Researcher: A phenylalanine on a strand, followed by a tyrosine and an arginine, stands out at this site on a YmaF family protein from Paenibacillaceae.

The target sequence is: MQHSHELSYVQWFPMPGHIHPYRTRTTFNDGHRHGMSGRTSPPSGRGPRHIHYYAGTTSFDDGHVHFYRGWTGPPIPLPGENHYHEFFGQTTFNDGHVHYYRGRTGENYRPGR

The starting minibinder, 76 residues long, is: DELERDFRELEEMFERGDENDMEATAAKFDKLWRKFQAAGGKSRRLMRRMMRMEEYFEDLIERMAEQMEEEEAAQQ

Co-folded model of the target and the binder:
């Protein structure tokens, strides 16, 4: 049995300028953890292989912050021609330690709405 | 200072409106991130500049999204 690996671009790329919100927490290291929230870049790449860049500053906890950046994985479909992405990474070394993080974005939307 | 030059390059890219290429922009952010990591997180000046980069990133995503929408509309 053959499977089609290519769906319509609307299912994976509904809007050329779409972005995703995200919110997660870092690993517990050095006796604390941080929150992370923000919005991804618009997509890079095409269709089912597009990904998004993200960057930001963690919440201020235990007297400091960390910085983070990365690329998401590819889109994971949701009902209604929407999708989300997974991501993971490591923060900068600050205050003598790092944290790791993992999460998934919310659903695609157009910024400014 | 090599790190200071890298921050200026990104700031100039933003001011010129050269942020149309997310992959090139991401490479600049990645380079700064790696240099900050290598510096061991000891400089308050570097901390401030990294925090400012988040502000630039937020402005950048809005403008890139608008430009991509404008380009699609122009093709209609």
């Amino acid at each position: 049995m053959q499977h089609s690996h290519e769906l319509s671009y609307v299912q994976w790329f509904p809007m050329p300028g779409h972005i995703h919100p995200y919110r997660t927490r870092t690993t517990f290291n050095d006796g604390h953890r941080h929150g992370m929230s923000g919005r991804t870049s618009p997509p890079s790449g095409r269709g089912p292989r597009h990904i998004h860049y993200y960057a930001g500053t963690t919440s201020f906890d235990d007297g400091h912050v960390h910085f983070y950046r990365g690329w998401t994985g590819p889109p994971i479909p949701l009902p209604g021609e929407n999708h989300y992405h997974e991501f993971f990474g490591q923060t900068t070394f600050n205050d003598g330690h790092v944290h790791y993080y993992r999460g998934r974005t919310g659903e695609n939307y157009r910024p400014g709405r | 200072d090599e790190l200071e030059r890298d921050f200026r390059e990104l700031e100039e890219m933003f001011e010129r409106g050269d942020e149309n290429d997310m992959e090139a922009t991401a490479a600049k952010f990645d380079k700064l991130w790696r240099k900050f990591q290598a510096a061991g997180g000891k400089s308050r000046r570097l901390m401030r500049r990294m925090m400012r980069m988040e502000e630039y990133f937020e402005d950048l995503i809005e403008r890139m999204a608008e430009q991509m929408e404008e380009e699609e509309a122009a093709q209609q």

Modeller: All structures and effects on binding here are a model's informed guesses, not measurements. Each variant mutates the best binder so far, the incumbent, and is compared with it.

Researcher: What do E23S and D30E do together in helix 2?

Modeller: Neither original residue has reliable contacts, since the starting binder cannot be placed with confidence. The pair is a predicted loss. The placement stays uncertain, leaving no structural explanation.

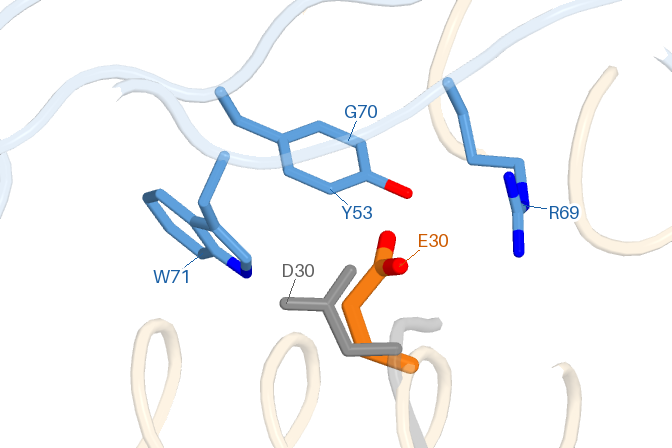
D30E near target Y53, R69 and W71, with the old binder overlaid on the new pose; old side chains are gray, new ones orange and target residues blue. Only one of the repeated predictions is pictured each time, with dashes for its possible hydrogen bonds; the text goes by what most predictions agree on, which may be fewer bonds.

Researcher: And W33F, in the same helix?

Modeller: W33 also has no dependable partners. This mutation is expected to enhance affinity, and it is kept. The binder now docks with F33 against target F67, Y68, R69 and T92. The smaller ring probably fits this patch better than tryptophan.

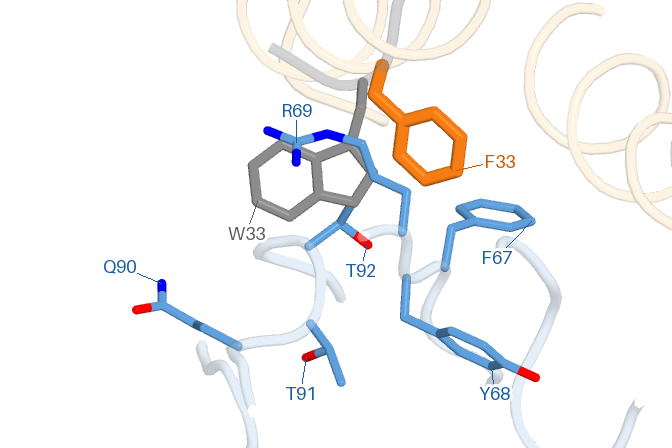
W33F beside target F67, Y68, R69 and T92.

Researcher: What about E58Q in helix 3?

Modeller: E58 forms a salt bridge with target R39. Replacing it gives a predicted loss. The docking becomes uncertain, perhaps because neutral glutamine gives up an attraction that helps position this binder.

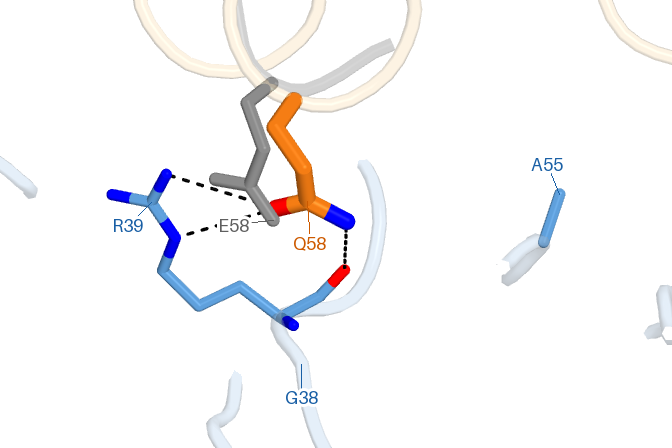
E58Q near target G38, R39 and A55.

Researcher: How do A26F and Q37Y fare in helix 2?

Modeller: A26 rests against target Y53 and W71, while Q37 touches T92 and F93 and hydrogen-bonds to the F93 backbone. Together the mutations are expected to reduce affinity. No clear binding mode survives. Either new ring might crowd the interface.

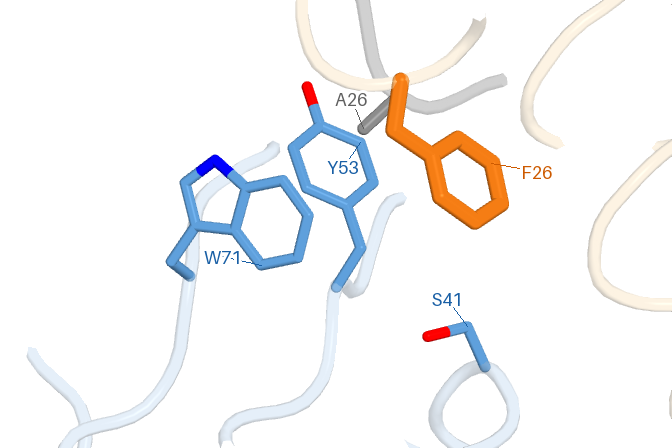
A26F near target S41, Y53 and W71.

Researcher: Suppose E58I is paired with E72F in helix 3?

Modeller: E58 pairs with target R39, and E72 lies against target P16. The result is a predicted loss. The binder's position is again unresolved. Removing the salt bridge may contribute, but the two mutations cannot be separated.

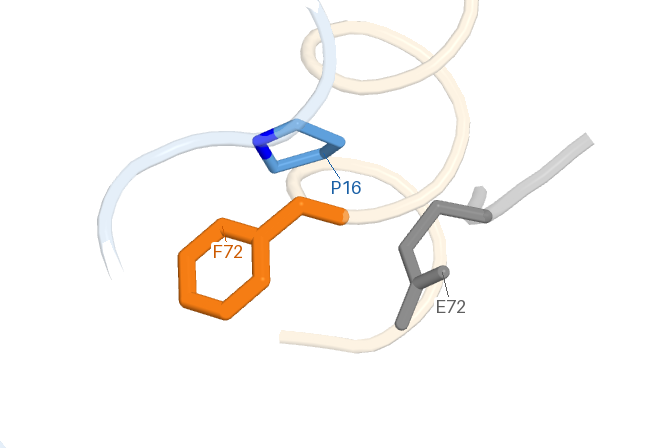
E72F near target P16, with the variant overlaid on the earlier pose.

Researcher: And F57L with E58D?

Modeller: F57 contacts target S41, Y53 and Y54, next to E58's salt bridge. Predicted affinity is about the same, so the incumbent stays. L57 touches target A55, D58 makes a backbone hydrogen bond with R39, and binder M64 leaves target P42. The original salt bridge thus seems dispensable in this combination.

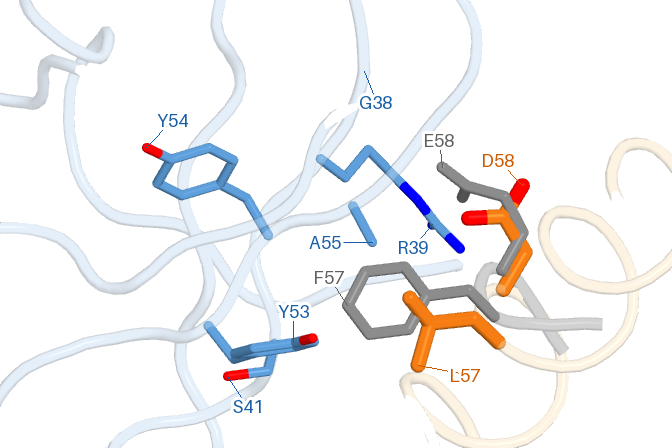
F57L and E58D near target R39, S41, Y53, Y54 and A55.

Researcher: What does M47I do in helix 3?

Modeller: M47 leans on target F67. The mutation brings a predicted gain and joins W33F in the incumbent. I47 has the same partner, so the contacts alone do not explain it. A less flexible hydrophobic side chain may sit more steadily against the ring.

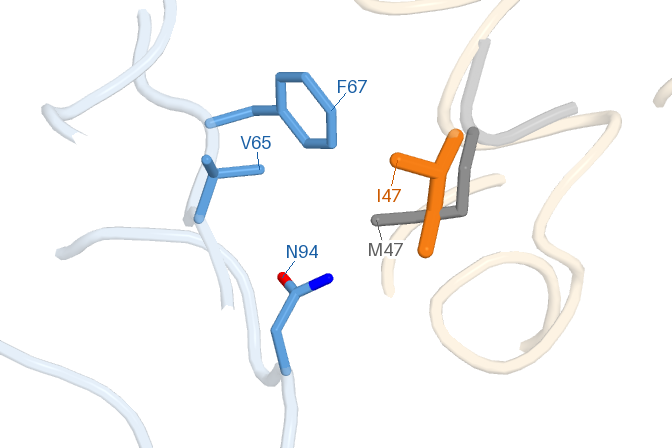
M47I near target V65, F67 and N94.

Researcher: What happens with E54T and E69V along that helix?

Modeller: E54 covers target G56 and hydrogen-bonds to T57, including its backbone. E69 lies against target R110 and forms salt bridges with R110 and R113. The pair is expected to enhance affinity, and both carry forward.

T54 retains the G56 contact and hydrogen bonding to T57, though not to its backbone, while V69 touches R110 without the salt bridges. Binder Q37 also gains a hydrogen bond to the target's F93 backbone. Compact side chains may suit these spots, but neither mutation can take the credit alone.

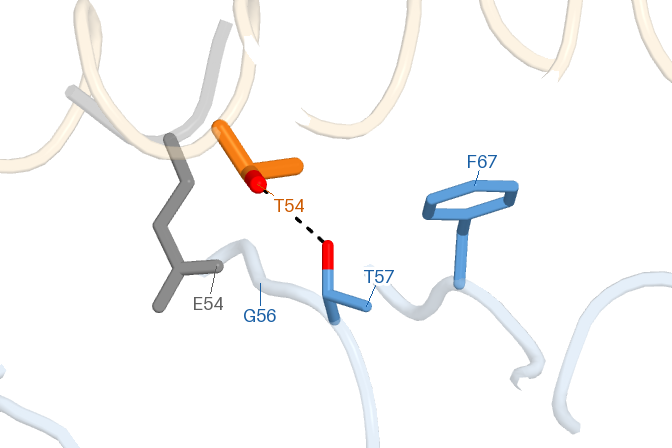
E54T beside target G56, T57 and F67.

Researcher: How about E62F with A73E, also in helix 3?

Modeller: E62 has a salt bridge to target R39, and A73 has no lasting contact. This variant is a predicted gain and becomes the incumbent. F62 nestles against target I19, R39 and P111, while E73 forms salt bridges with R110 and R113. Helix 2 adjusts too, bringing M22 onto target P42 and S44. The added nonpolar contact, the new charge pairing or both could be responsible.

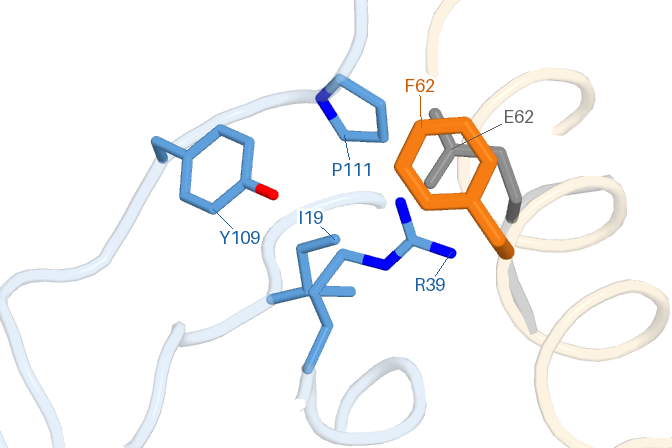
E62F among target I19, R39, Y109 and P111.

Researcher: What if E58K reverses that position's charge?

Modeller: In this incumbent, E58 only grazes target A55. No real change in affinity is predicted, and E58 stays. K58 rests on A55. With the R39 salt bridge already gone, the charge here apparently matters little.

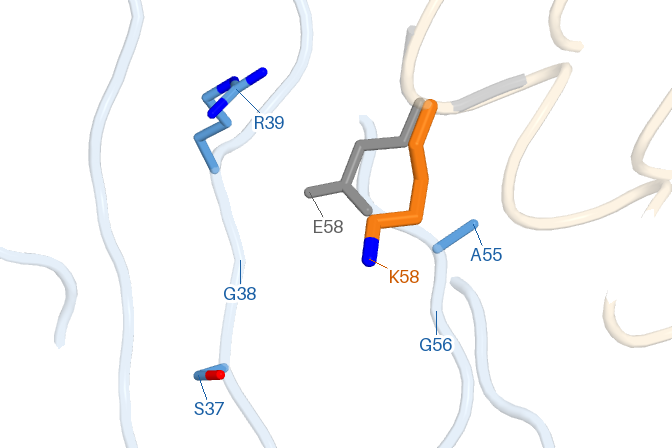
E58K near target R39, A55 and G56.

Researcher: And the same reversal with E73K?

Modeller: E73 pairs with target R110 and R113. Predicted affinity holds about level, and E73 is retained. K73 finds no stable partner, and binder V69 and E72 lose some contacts. This suggests that the earlier gain owes more to F62 than to those salt bridges.

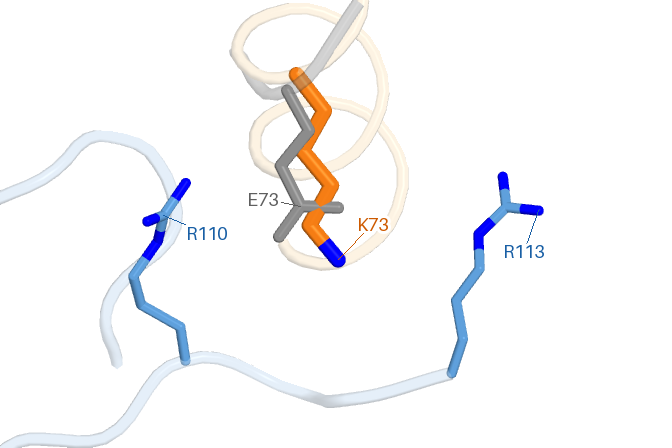
E73K near target R110 and R113.

Researcher: Does I47V make a difference?

Modeller: I47 sits against target F67. The variant is predicted to be roughly neutral and is not adopted. Valine still reaches F67, so either branched side chain seems sufficient.

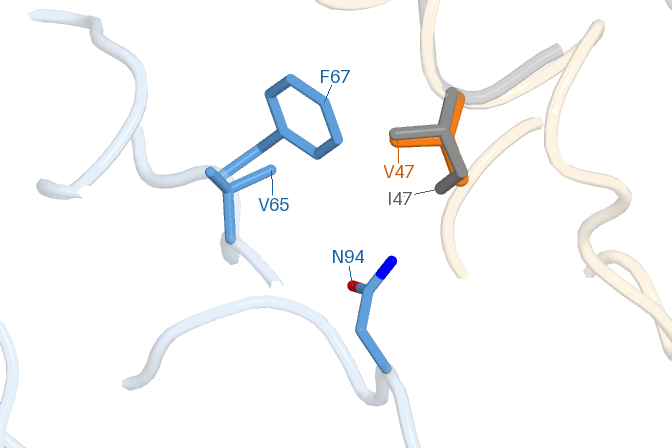
I47V near target V65, F67 and N94.

Researcher: What about F29E in helix 2?

Modeller: F29 lies across target Y53, A55 and R69. The predicted loss is large. E29 touches the same residues and even hydrogen-bonds to Y53, although binder D30 loses its own bond to that tyrosine. Partly burying a charge in place of a broad nonpolar ring probably costs more than a hydrogen bond repays.

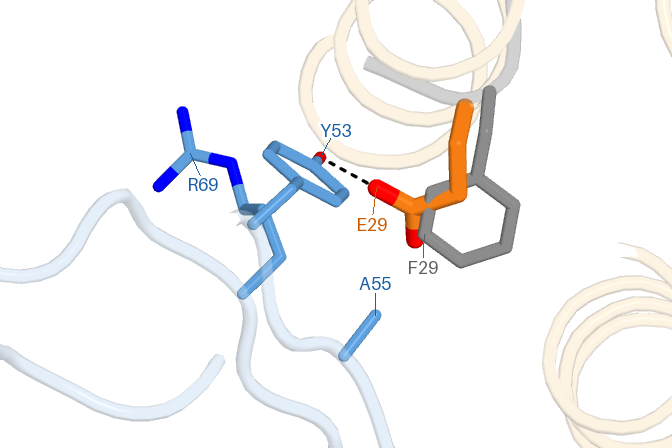
F29E beside target Y53, A55 and R69.

Researcher: And A26M, about a turn away?

Modeller: A26 touches target Y53. Affinity is expected to stay much the same, so alanine remains. M26 also reaches target W71, but binder M22 and E23 lose packing against target S44, possibly cancelling any benefit. There appears to be room for a longer, flexible side chain.

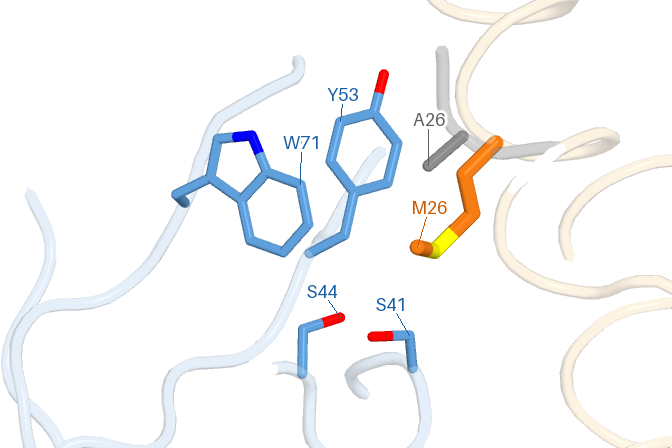
A26M near target S41, S44, Y53 and W71.

Researcher: How does F33N behave together with E58Q?

Modeller: F33 contacts target F67, Y68, R69 and T92, whereas E58 just brushes A55. The combination is expected to reduce affinity sharply. The binder shifts, N33 hydrogen-bonds to target T92 and N94, and Q58 skims G38 and R39. Losing the ring is the likelier cause, since this incumbent tolerates lysine at 58, but E58Q's earlier predicted loss leaves some doubt.

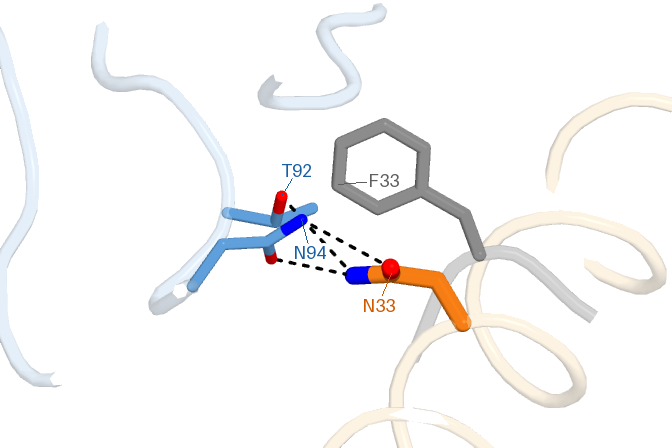
F33N near target T92 and N94, with the old binder overlaid on the new pose.

Researcher: What does F29Y do?

Modeller: F29 spans target Y53, A55 and R69. The prediction is essentially unchanged affinity, and the incumbent stands. Y29 keeps Y53 and A55 but no longer rests on R69. Compared with glutamate, this suggests that an uncharged ring is what matters.

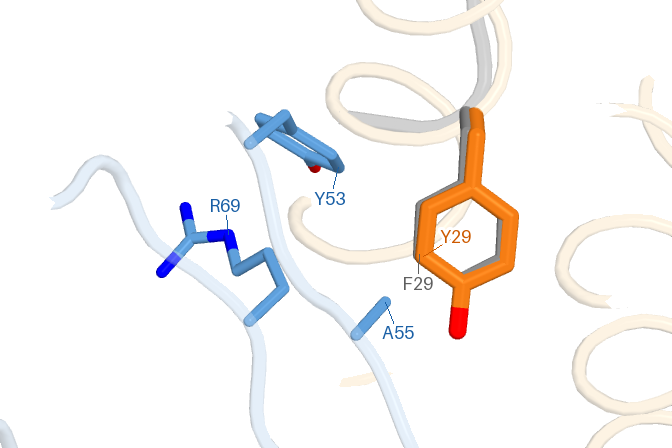
F29Y beside target Y53, A55 and R69.

Researcher: Which design is best overall?

Modeller: The one carrying W33F, M47I, E54T, E62F, E69V and A73E. It is a large predicted gain over the start, with a confidently modelled interface.

Its sequence is: DELERDFRELEEMFERGDENDMEATAAKFDKLFRKFQAAGGKSRRLIRRMMRMTEYFEDLIFRMAEQMVEEEEAQQ

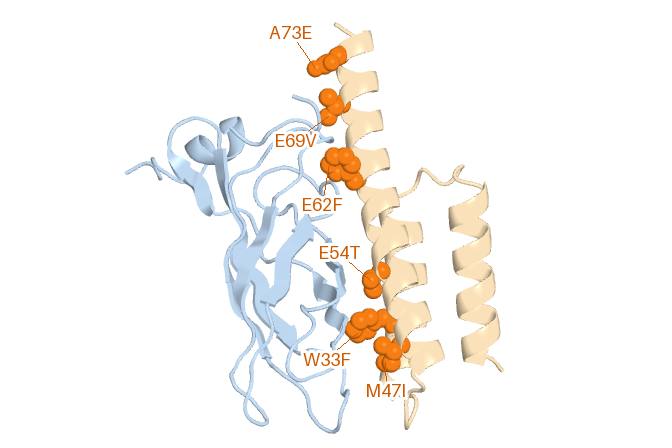
The final complex, with the target pale blue, the binder pale orange and side chains that differ from the start as orange spheres.

Researcher: What does this target want from a binder?

Modeller: The predictions favor nonpolar cover for its strands. Binder position 33 prefers phenylalanine against target F67 through R69 and T92, and position 29 suits phenylalanine or tyrosine over Y53 and A55. Position 47 takes isoleucine or valine, joining binder F36, M50 and M51 around target F67.

Further along helix 3, they favor phenylalanine at 62 against target I19, R39 and P111. Threonine at 54, by target G56 and T57, and valine at 69, by R110, are supported only as a pair. Charge at 58 or 73 matters little in the final design.

The predictions argue against tryptophan at 33, glutamate at 29 and new rings at 26 and 37 together, and probably against asparagine at 33. Above all, they discourage trading the central aromatic packing for hydrogen bonds.